Minibinder design against a bacterial protein tyrosine phosphatase

The target is a bacterial protein tyrosine phosphatase.

Target sequence: MASVLFVCMGNICRSPTAQGVFERLVEREGLEGEIRADSAGTGSWHVGEPPDRRAQESARRRGIDLSGQRARQLEPEDFERFDYVVVMDRENYRNVLAMCPPEHREKVRLLMEYAPETGVSEVPDPYFGGPDGFERVLDLVEEAAEGLLDEIRAGGGDDGR

Starting binder sequence: QPESQTQRRDALGRLVVDLFVEADDDGLPSDDVAVELEDGDPERAQRVTNAAHRVGHGALKQHPYVLIRVTVDKDGNATATAEPASP

Structure prediction before any mutation:
């Protein structure tokens, strides 16, 4: 069973959206018995909160229900529990690596590394992103989720098990 | 209507971005608030947004209108404060 953790700052906008999009993709491919996902935040600001209402509305328009998710903070044990730790921006990357044991650092990647054709390296925080910010997150996440799934199905890019 | 965002350089050459943010019924920022820098640098805009989010989240739950001030120094470090404001 392959396991993926999506990480952003608050775990209310970007990482819940990435989890929801990825889980829908996994289900559509018939892989829910083989691949699991979760999400977490680098900070504790929103712990226990549901996803941002605006993120929920934009995801729902695409048939994705985020409403059952609750924000949690990233824990050191997550680096053992998950095969992939996928961050949204470079600030997330630095904060995650600061608590990541050296032997697990290769697990930590930017989400947009899985969609290099976009030319975009970070998923912007939509919290102050204006009227289109949440749709932009969905567009980027949907594209990168395909590349991430391809990576997992190809044996994770690390064939030296 | 006052602008929702202003930006300037201070006497030390630091970028100062002010966000004038109205809280919606859930304590979230209005849809029309966007961080947009005059230099068009997306990485710097991201750092400003992140700093504003960290301090603004709590203030918006307590006040219907908030001023968030983000200062970016010459090394690119963003710091922010949030305080209640009037429209």
């Amino acid at each position: 069973m392959a396991s993926v953790l999506f990480v952003c700052m608050g775990n209310i906008c970007r990482s819940p959206t990435a989890q929801g999009v990825f889980e829908r993709l996994v289900e559509r491919e018939g892989l829910e018995g083989e691949i699991r996902a979760d999400s977490a935040g680098t900070g504790s600001w929103h712990v226990g909160e549901p996803p941002d209402r605006r993120a929920q509305e934009s995801a729902r328009r695409r048939g994705i229900d985020l409403s059952g998710q609750r924000a949690r903070q990233l824990e050191p044990e997550d680096f053992e529990r998950f095969d992939y730790v996928v961050v949204m921006d470079r600030e997330n990357y630095r904060n995650v690596l600061a608590m990541c044991p050296p032997e697990h650092r290769e697990k930590v990647r930017l989400l947009m590394e899985y969609a290099p054709e976009t030319g975009v390296s970070e998923v912007p925080d939509p919290y102050f992103g204006g009227p289109d910010g949440f749709e932009r997150v969905l567009d980027l996440v949907e594209e990168a989720a395909e590349g991430l799934l391809d990576e997992i199905r190809a044996g994770g890019g690390d064939d030296g098990r | 209507q006052p602008e929702s965002q202003t930006q300037r350089r201070d006497a030390l050459g630091r970028l100062v971005v002010d966000l004038f943010v109205e809280a919606d019924d859930d304590g979230l920022p209005s849809d029309d608030v966007a961080v947009e820098l005059e230099d068009g640098d997306p990485e710097r805009a991201q750092r400003v947004t992140n700093a504003a989010h960290r301090v603004g989240h709590g203030a918006l739950k307590q006040h219907p209108y908030v001023l968030i001030r983000v200062t970016v120094d010459k090394d690119g470090n963003a710091t922010a404060t949030a305080e209640p404001a009037s429209p």

All structures and binding outcomes here are computed predictions, not measurements.

The first mutant combines S4P, V33Q, G56S and H63S, and its predicted binding shows a gain over the starting design. Loop residue V33 lies against target F128 and makes a backbone hydrogen bond to target G130. Q33 bonds to the backbone of F128 instead, while binder V35 loses its own bond there. S56, in helix 1, newly grazes target Y127 and F128, and loop positions 4 and 63 have no lasting contact before or after. No one substitution can take the credit, and all four enter the baseline.

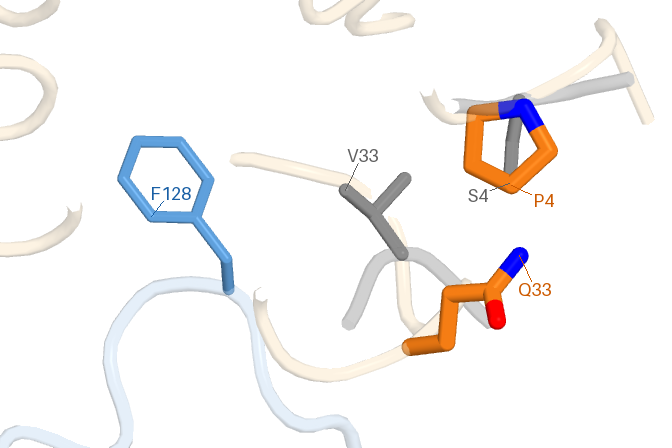
V33Q and S4P with target F128, showing old side chains in gray, new ones in orange and target residues in blue. Dashes in these pictures mark polar contacts in a single prediction; the description keeps to bonds found in a majority of the models.

For H53A, in helix 1, the predicted outcome against the baseline is a loss. The histidine rests against target M9 and Y127 and hydrogen bonds to target H46 and D125, whereas alanine keeps only the Y127 contact. Binder loop contacts also rearrange. The site probably needs a side chain that both fills space and offers polar atoms, so H53 stays.

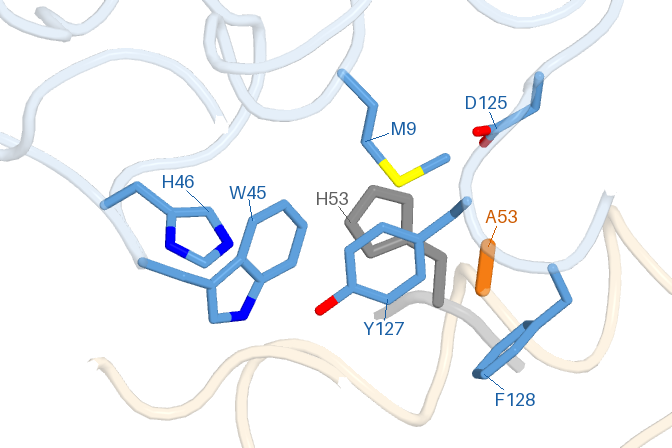
H53A with target M9, W45, H46, D125, Y127 and F128.

With A34V, binding would probably be compromised. The loop alanine only brushes target F128 and G129. Valine sits more firmly on G129, and binder Q33 gains contact with F128, so the contacts do not explain the loss. A34 is kept.

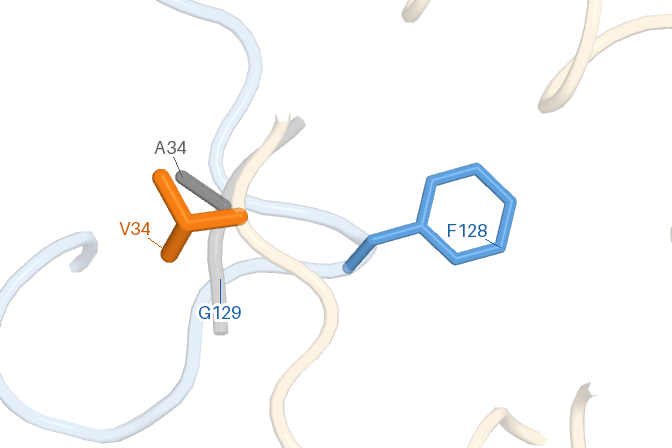
A34V with target F128 and G129.

The mutant carrying D31L, E43D, N50S and A52V is predicted to bind far worse than the baseline and is dropped. The model cannot place it reliably, so its new contacts are unknown. Loop residue D31 has no stable partner in the baseline, but the helix 1 residues do: E43 forms a salt bridge with target R90, N50 hydrogen bonds to target D89 and E91, and A52 lies against target F128. Shorter polar side chains may fall short and valine may crowd the ring, but these effects cannot be separated.

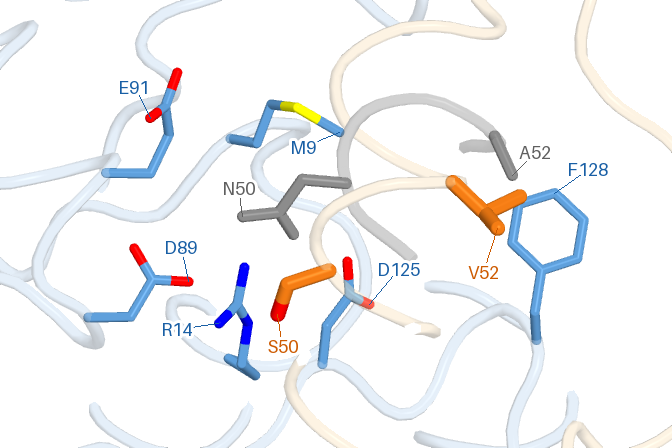
N50S and A52V with target M9, R14, D89, E91, D125 and F128.

Compared with the baseline, the predicted outcome for L28H is a large loss. This loop leucine nestles against target D52 and Y127, and with histidine no dependable complex emerges. A flat, polar ring is probably a poor replacement for a branched hydrocarbon here. L28 stays.

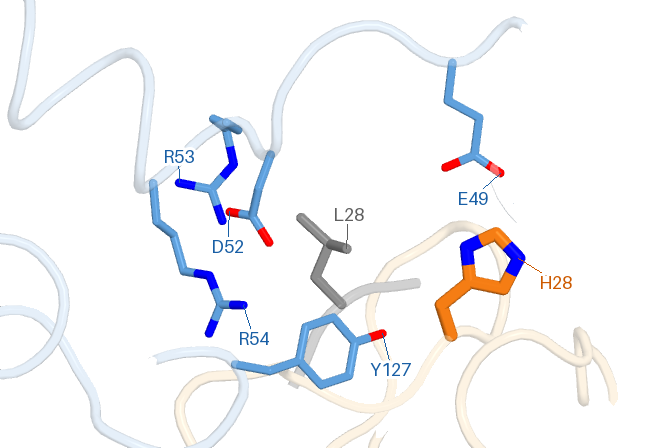
L28H overlaid on the baseline pose, with target E49, D52, R53, R54 and Y127.

If L28K, T49S, A52N and R54Q were made together, binding would probably be severely compromised. Besides changing the loop leucine, they alter helix 1, where T49 contacts target D125 and F128, A52 meets F128, and R54 lies along target M9 and W45 while pairing with target E91. The mutant's placement is too uncertain to read. It gives up nonpolar surface and a salt bridge, either of which could matter, and is set aside.

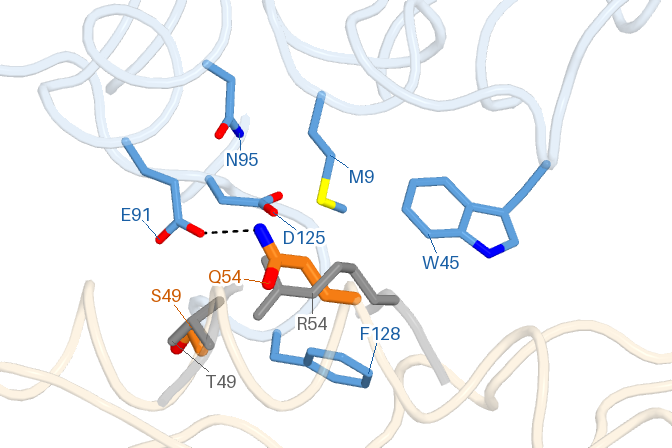
R54Q and T49S with target M9, W45, E91, N95, D125 and F128.

For Q46N, in helix 1, predicted binding shows a gain over the baseline. Glutamine contacts target P124 and hydrogen bonds to the backbone of target D125. Asparagine keeps both interactions and adds hydrogen bonds to target D89 and E122. Binder E43 also picks up target S121 and E122, although binder N50 lies less closely against target E91. The shorter amide seems to fit this acidic patch better, and N46 joins the baseline.

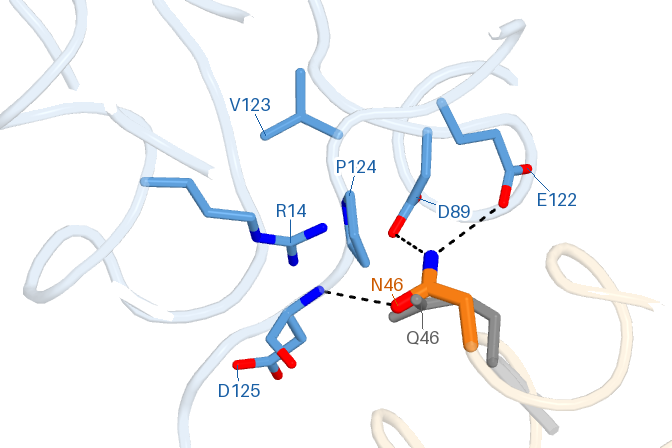
Q46N with target R14, D89, E122, V123, P124 and D125.

The predicted outcome for D26I, relative to the baseline, is a wash. The loop aspartate's salt bridge to target R53 gives way to a nonpolar contact with the same arginine, and binder D25 takes up a salt bridge there. The neighboring acid probably compensates. The baseline keeps D26.

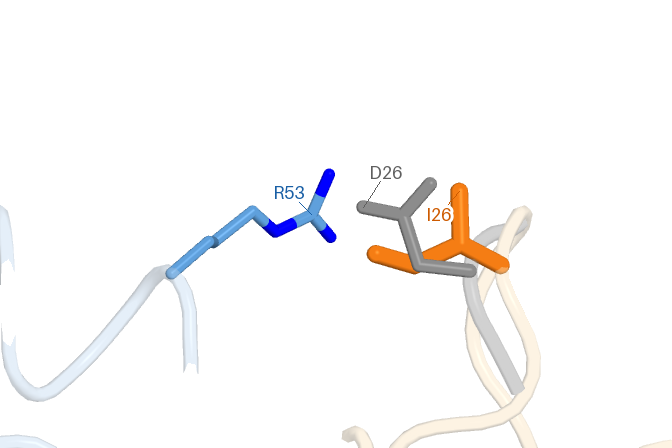
D26I with target R53.

With P29F, binding would probably be much weaker. The loop proline tucks against target Y127 and F128, and its backbone hydrogen bonds to target R54. The mutant has no trustworthy placement. Phenylalanine is bulkier and lacks proline's backbone constraint, so it may disturb both the fit and the loop's shape. P29 stays.

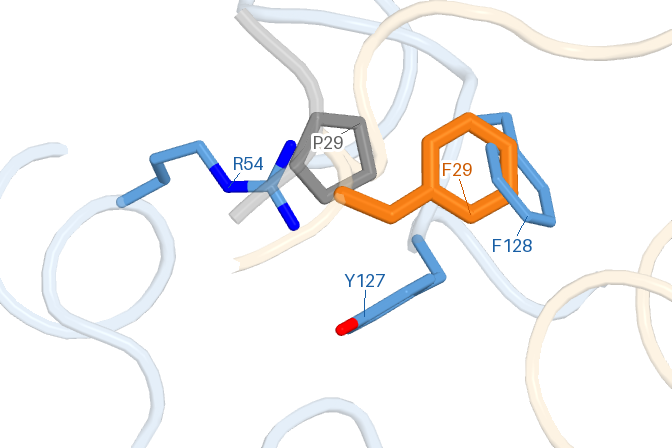
P29F overlaid on the baseline pose, with target R54, Y127 and F128.

For D32H, predicted binding is on a par with the baseline. The loop aspartate skims target F128, G129 and G130, while histidine settles against F128. That closer contact brings no evident benefit, suggesting a tolerant position, and the substitution is not carried forward.

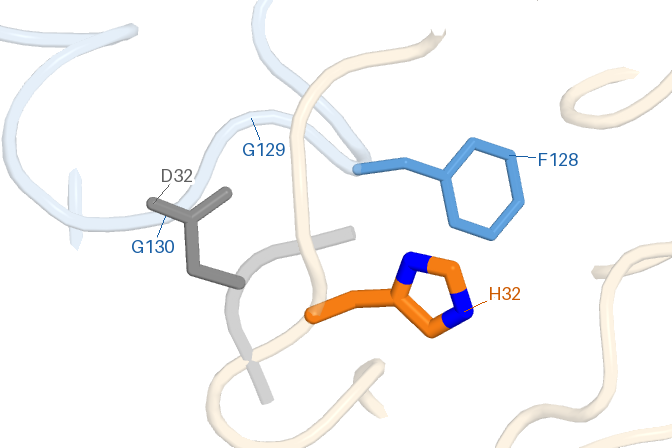
D32H with target F128, G129 and G130.

Measured against the baseline, the computed outcome for L19M is a gain. Leucine at this strand 2 position makes no persistent contact, but methionine reaches target F128. Its longer, flexible side chain probably extends the nonpolar lining around the aromatic ring. M19 enters the baseline.

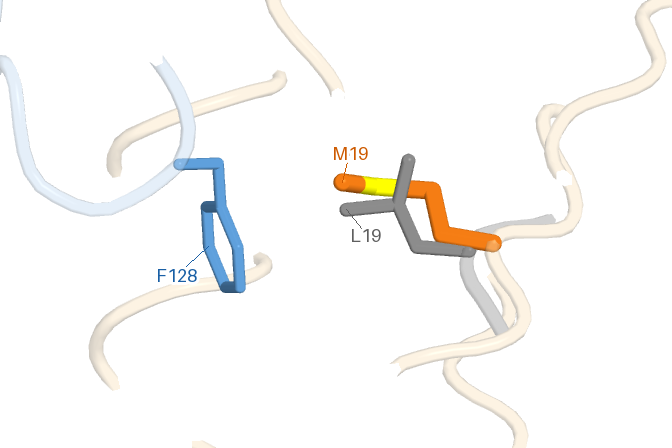
L19M with target F128.

If T49E were made, binding would probably suffer. The helix 1 threonine sits against target D125, whereas glutamate makes only glancing contact with D125 and F128. A longer, negatively charged side chain is likely a poor neighbor for that aspartate. Binder D32 no longer lies near the like charge of target D132, but the net result still favors keeping T49.

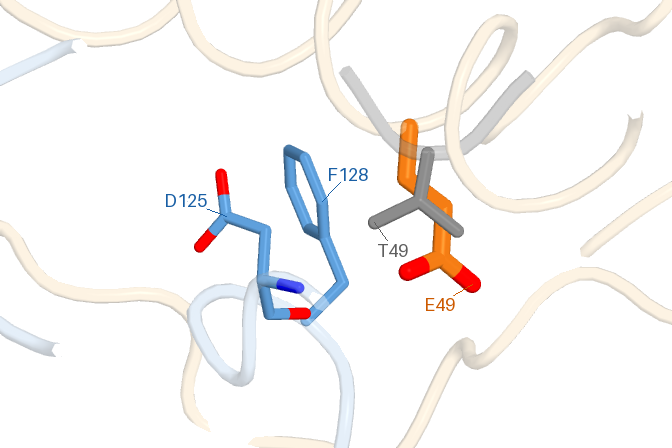
T49E with target D125 and F128.

The mutant combining V21A, D24E, Q33E and S56A shows a predicted loss relative to the baseline. In strand 2, A21 retains little of valine's contact with target F128. In the loop, E24 loses the aspartate's salt bridge to target R53, and E33 loses the backbone bond to F128. In helix 1, A56 meets F128 more closely than serine does, and binder R47 gains contact with target E91. The lost interactions plausibly outweigh the new ones, though no single cause is isolated. None of the four is kept.

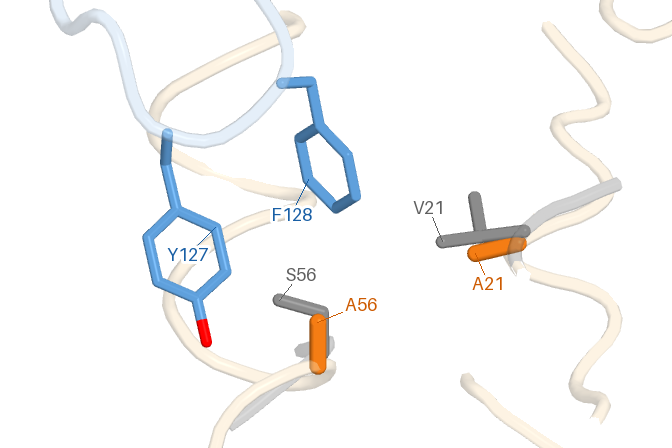
S56A and V21A with target Y127 and F128.

For L28W, the predicted outcome against the baseline is a loss. Tryptophan preserves the loop leucine's contacts with target D52 and Y127 and also reaches target I12, so the contacts alone do not account for the result. Together with L28H, it suggests that the site prefers leucine's compact aliphatic shape to a ring. L28 remains.

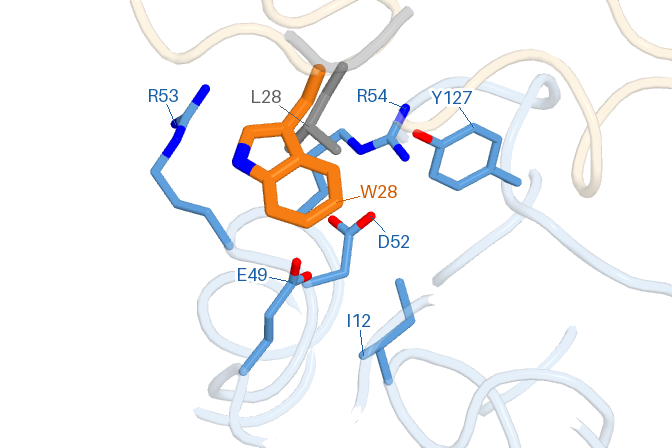
L28W with target I12, E49, D52, R53, R54 and Y127.

With S56K, binding would probably be badly compromised. Serine in helix 1 only grazes target Y127 and F128, while lysine presses against both and hydrogen bonds to Y127. The added contacts do not explain the drop, though confining a long, charged side chain beside aromatic rings may be costly. S56 stays.

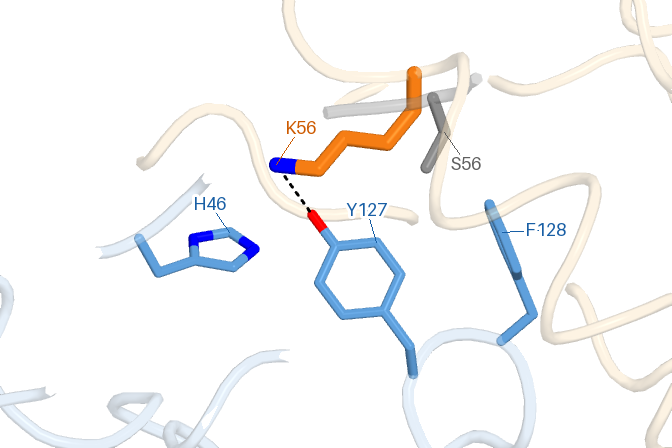
S56K with target H46, Y127 and F128.

For N46V, predicted binding falls far below the baseline. Valine touches target D89 but gives up asparagine's hydrogen bonds to D89, E122 and the D125 backbone, along with the P124 contact. Binder E43 also loses target S121 and E122, and binder T49 loses D125. Since both amides do better, this helix 1 position appears to need a hydrogen bonding side chain. N46 is retained.

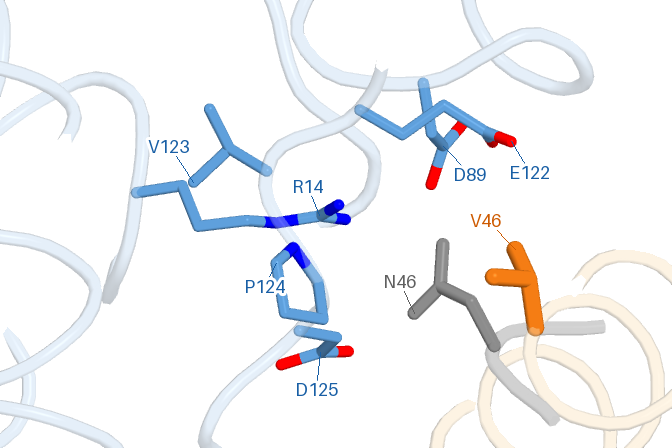
N46V with target R14, D89, E122, V123, P124 and D125.

The predicted outcome for D26N, A34G, A52G and L60I together is a large loss against the baseline. In the loop, N26 loses the salt bridge to target R53, and G34 keeps alanine's backbone bond to target F128, although binder Q33 loses its own. In helix 1, G52 gives up most of alanine's contact with F128, and position 60 just brushes target Y127 either way. Glycines may loosen the loop and helix, but the cause is not isolated. The mutant is dropped.

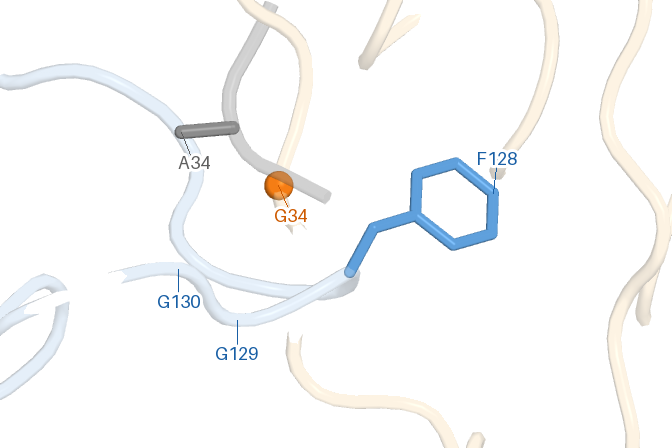
A34G with target F128, G129 and G130.

The best design overall carries S4P, L19M, V33Q, Q46N, G56S and H63S. It is predicted to bind far better than the starting design, and its interface is modelled with confidence.

Final binder sequence: QPEPQTQRRDALGRLVVDMFVEADDDGLPSDDQAVELEDGDPERANRVTNAAHRVSHGALKQSPYVLIRVTVDKDGNATATAEPASP

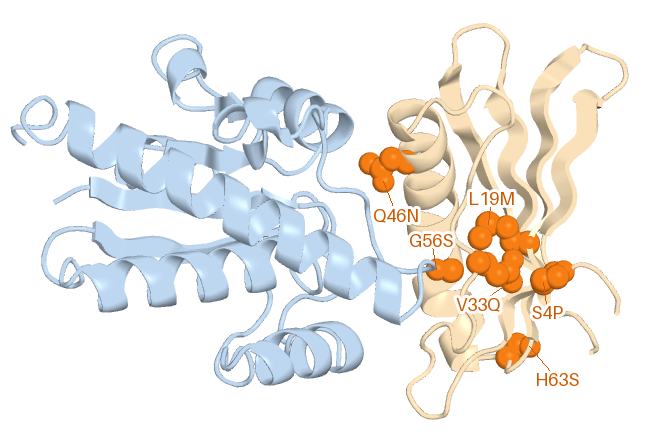
The final complex, with the target in pale blue, the binder in pale orange and side chains that differ from the start as orange spheres.

The predictions favor a close nonpolar fit around target F128, supplied by binder M19, V21, P29, A52 and I68, with backbone hydrogen bonds from positions 33 and 34. Beside target Y127, they favor leucine at binder position 28, proline at 29 and a small residue such as serine at 56.

Along helix 1, the predictions favor polar side chains of suitable reach: asparagine at 46 for target D89, E122 and the D125 backbone, threonine over glutamate at 49, and histidine at 53 for target M9, D125 and Y127. Binder E43 pairs with target R90, binder R47, N50 and R54 engage the acidic patch around target E91, and binder H57 meets target W45 and H46, though none of these is tested alone. Loop acids pair with target R53, and binder positions 26 and 32 each tolerate a replacement.

The substitutions to avoid, on these predictions, are rings at 28, phenylalanine at 29, valine at 34 or 46, an acid at 49, alanine at 53 and lysine at 56. Extra contact alone is a poor guide, since several mutants touch more of the target yet are predicted to bind less well.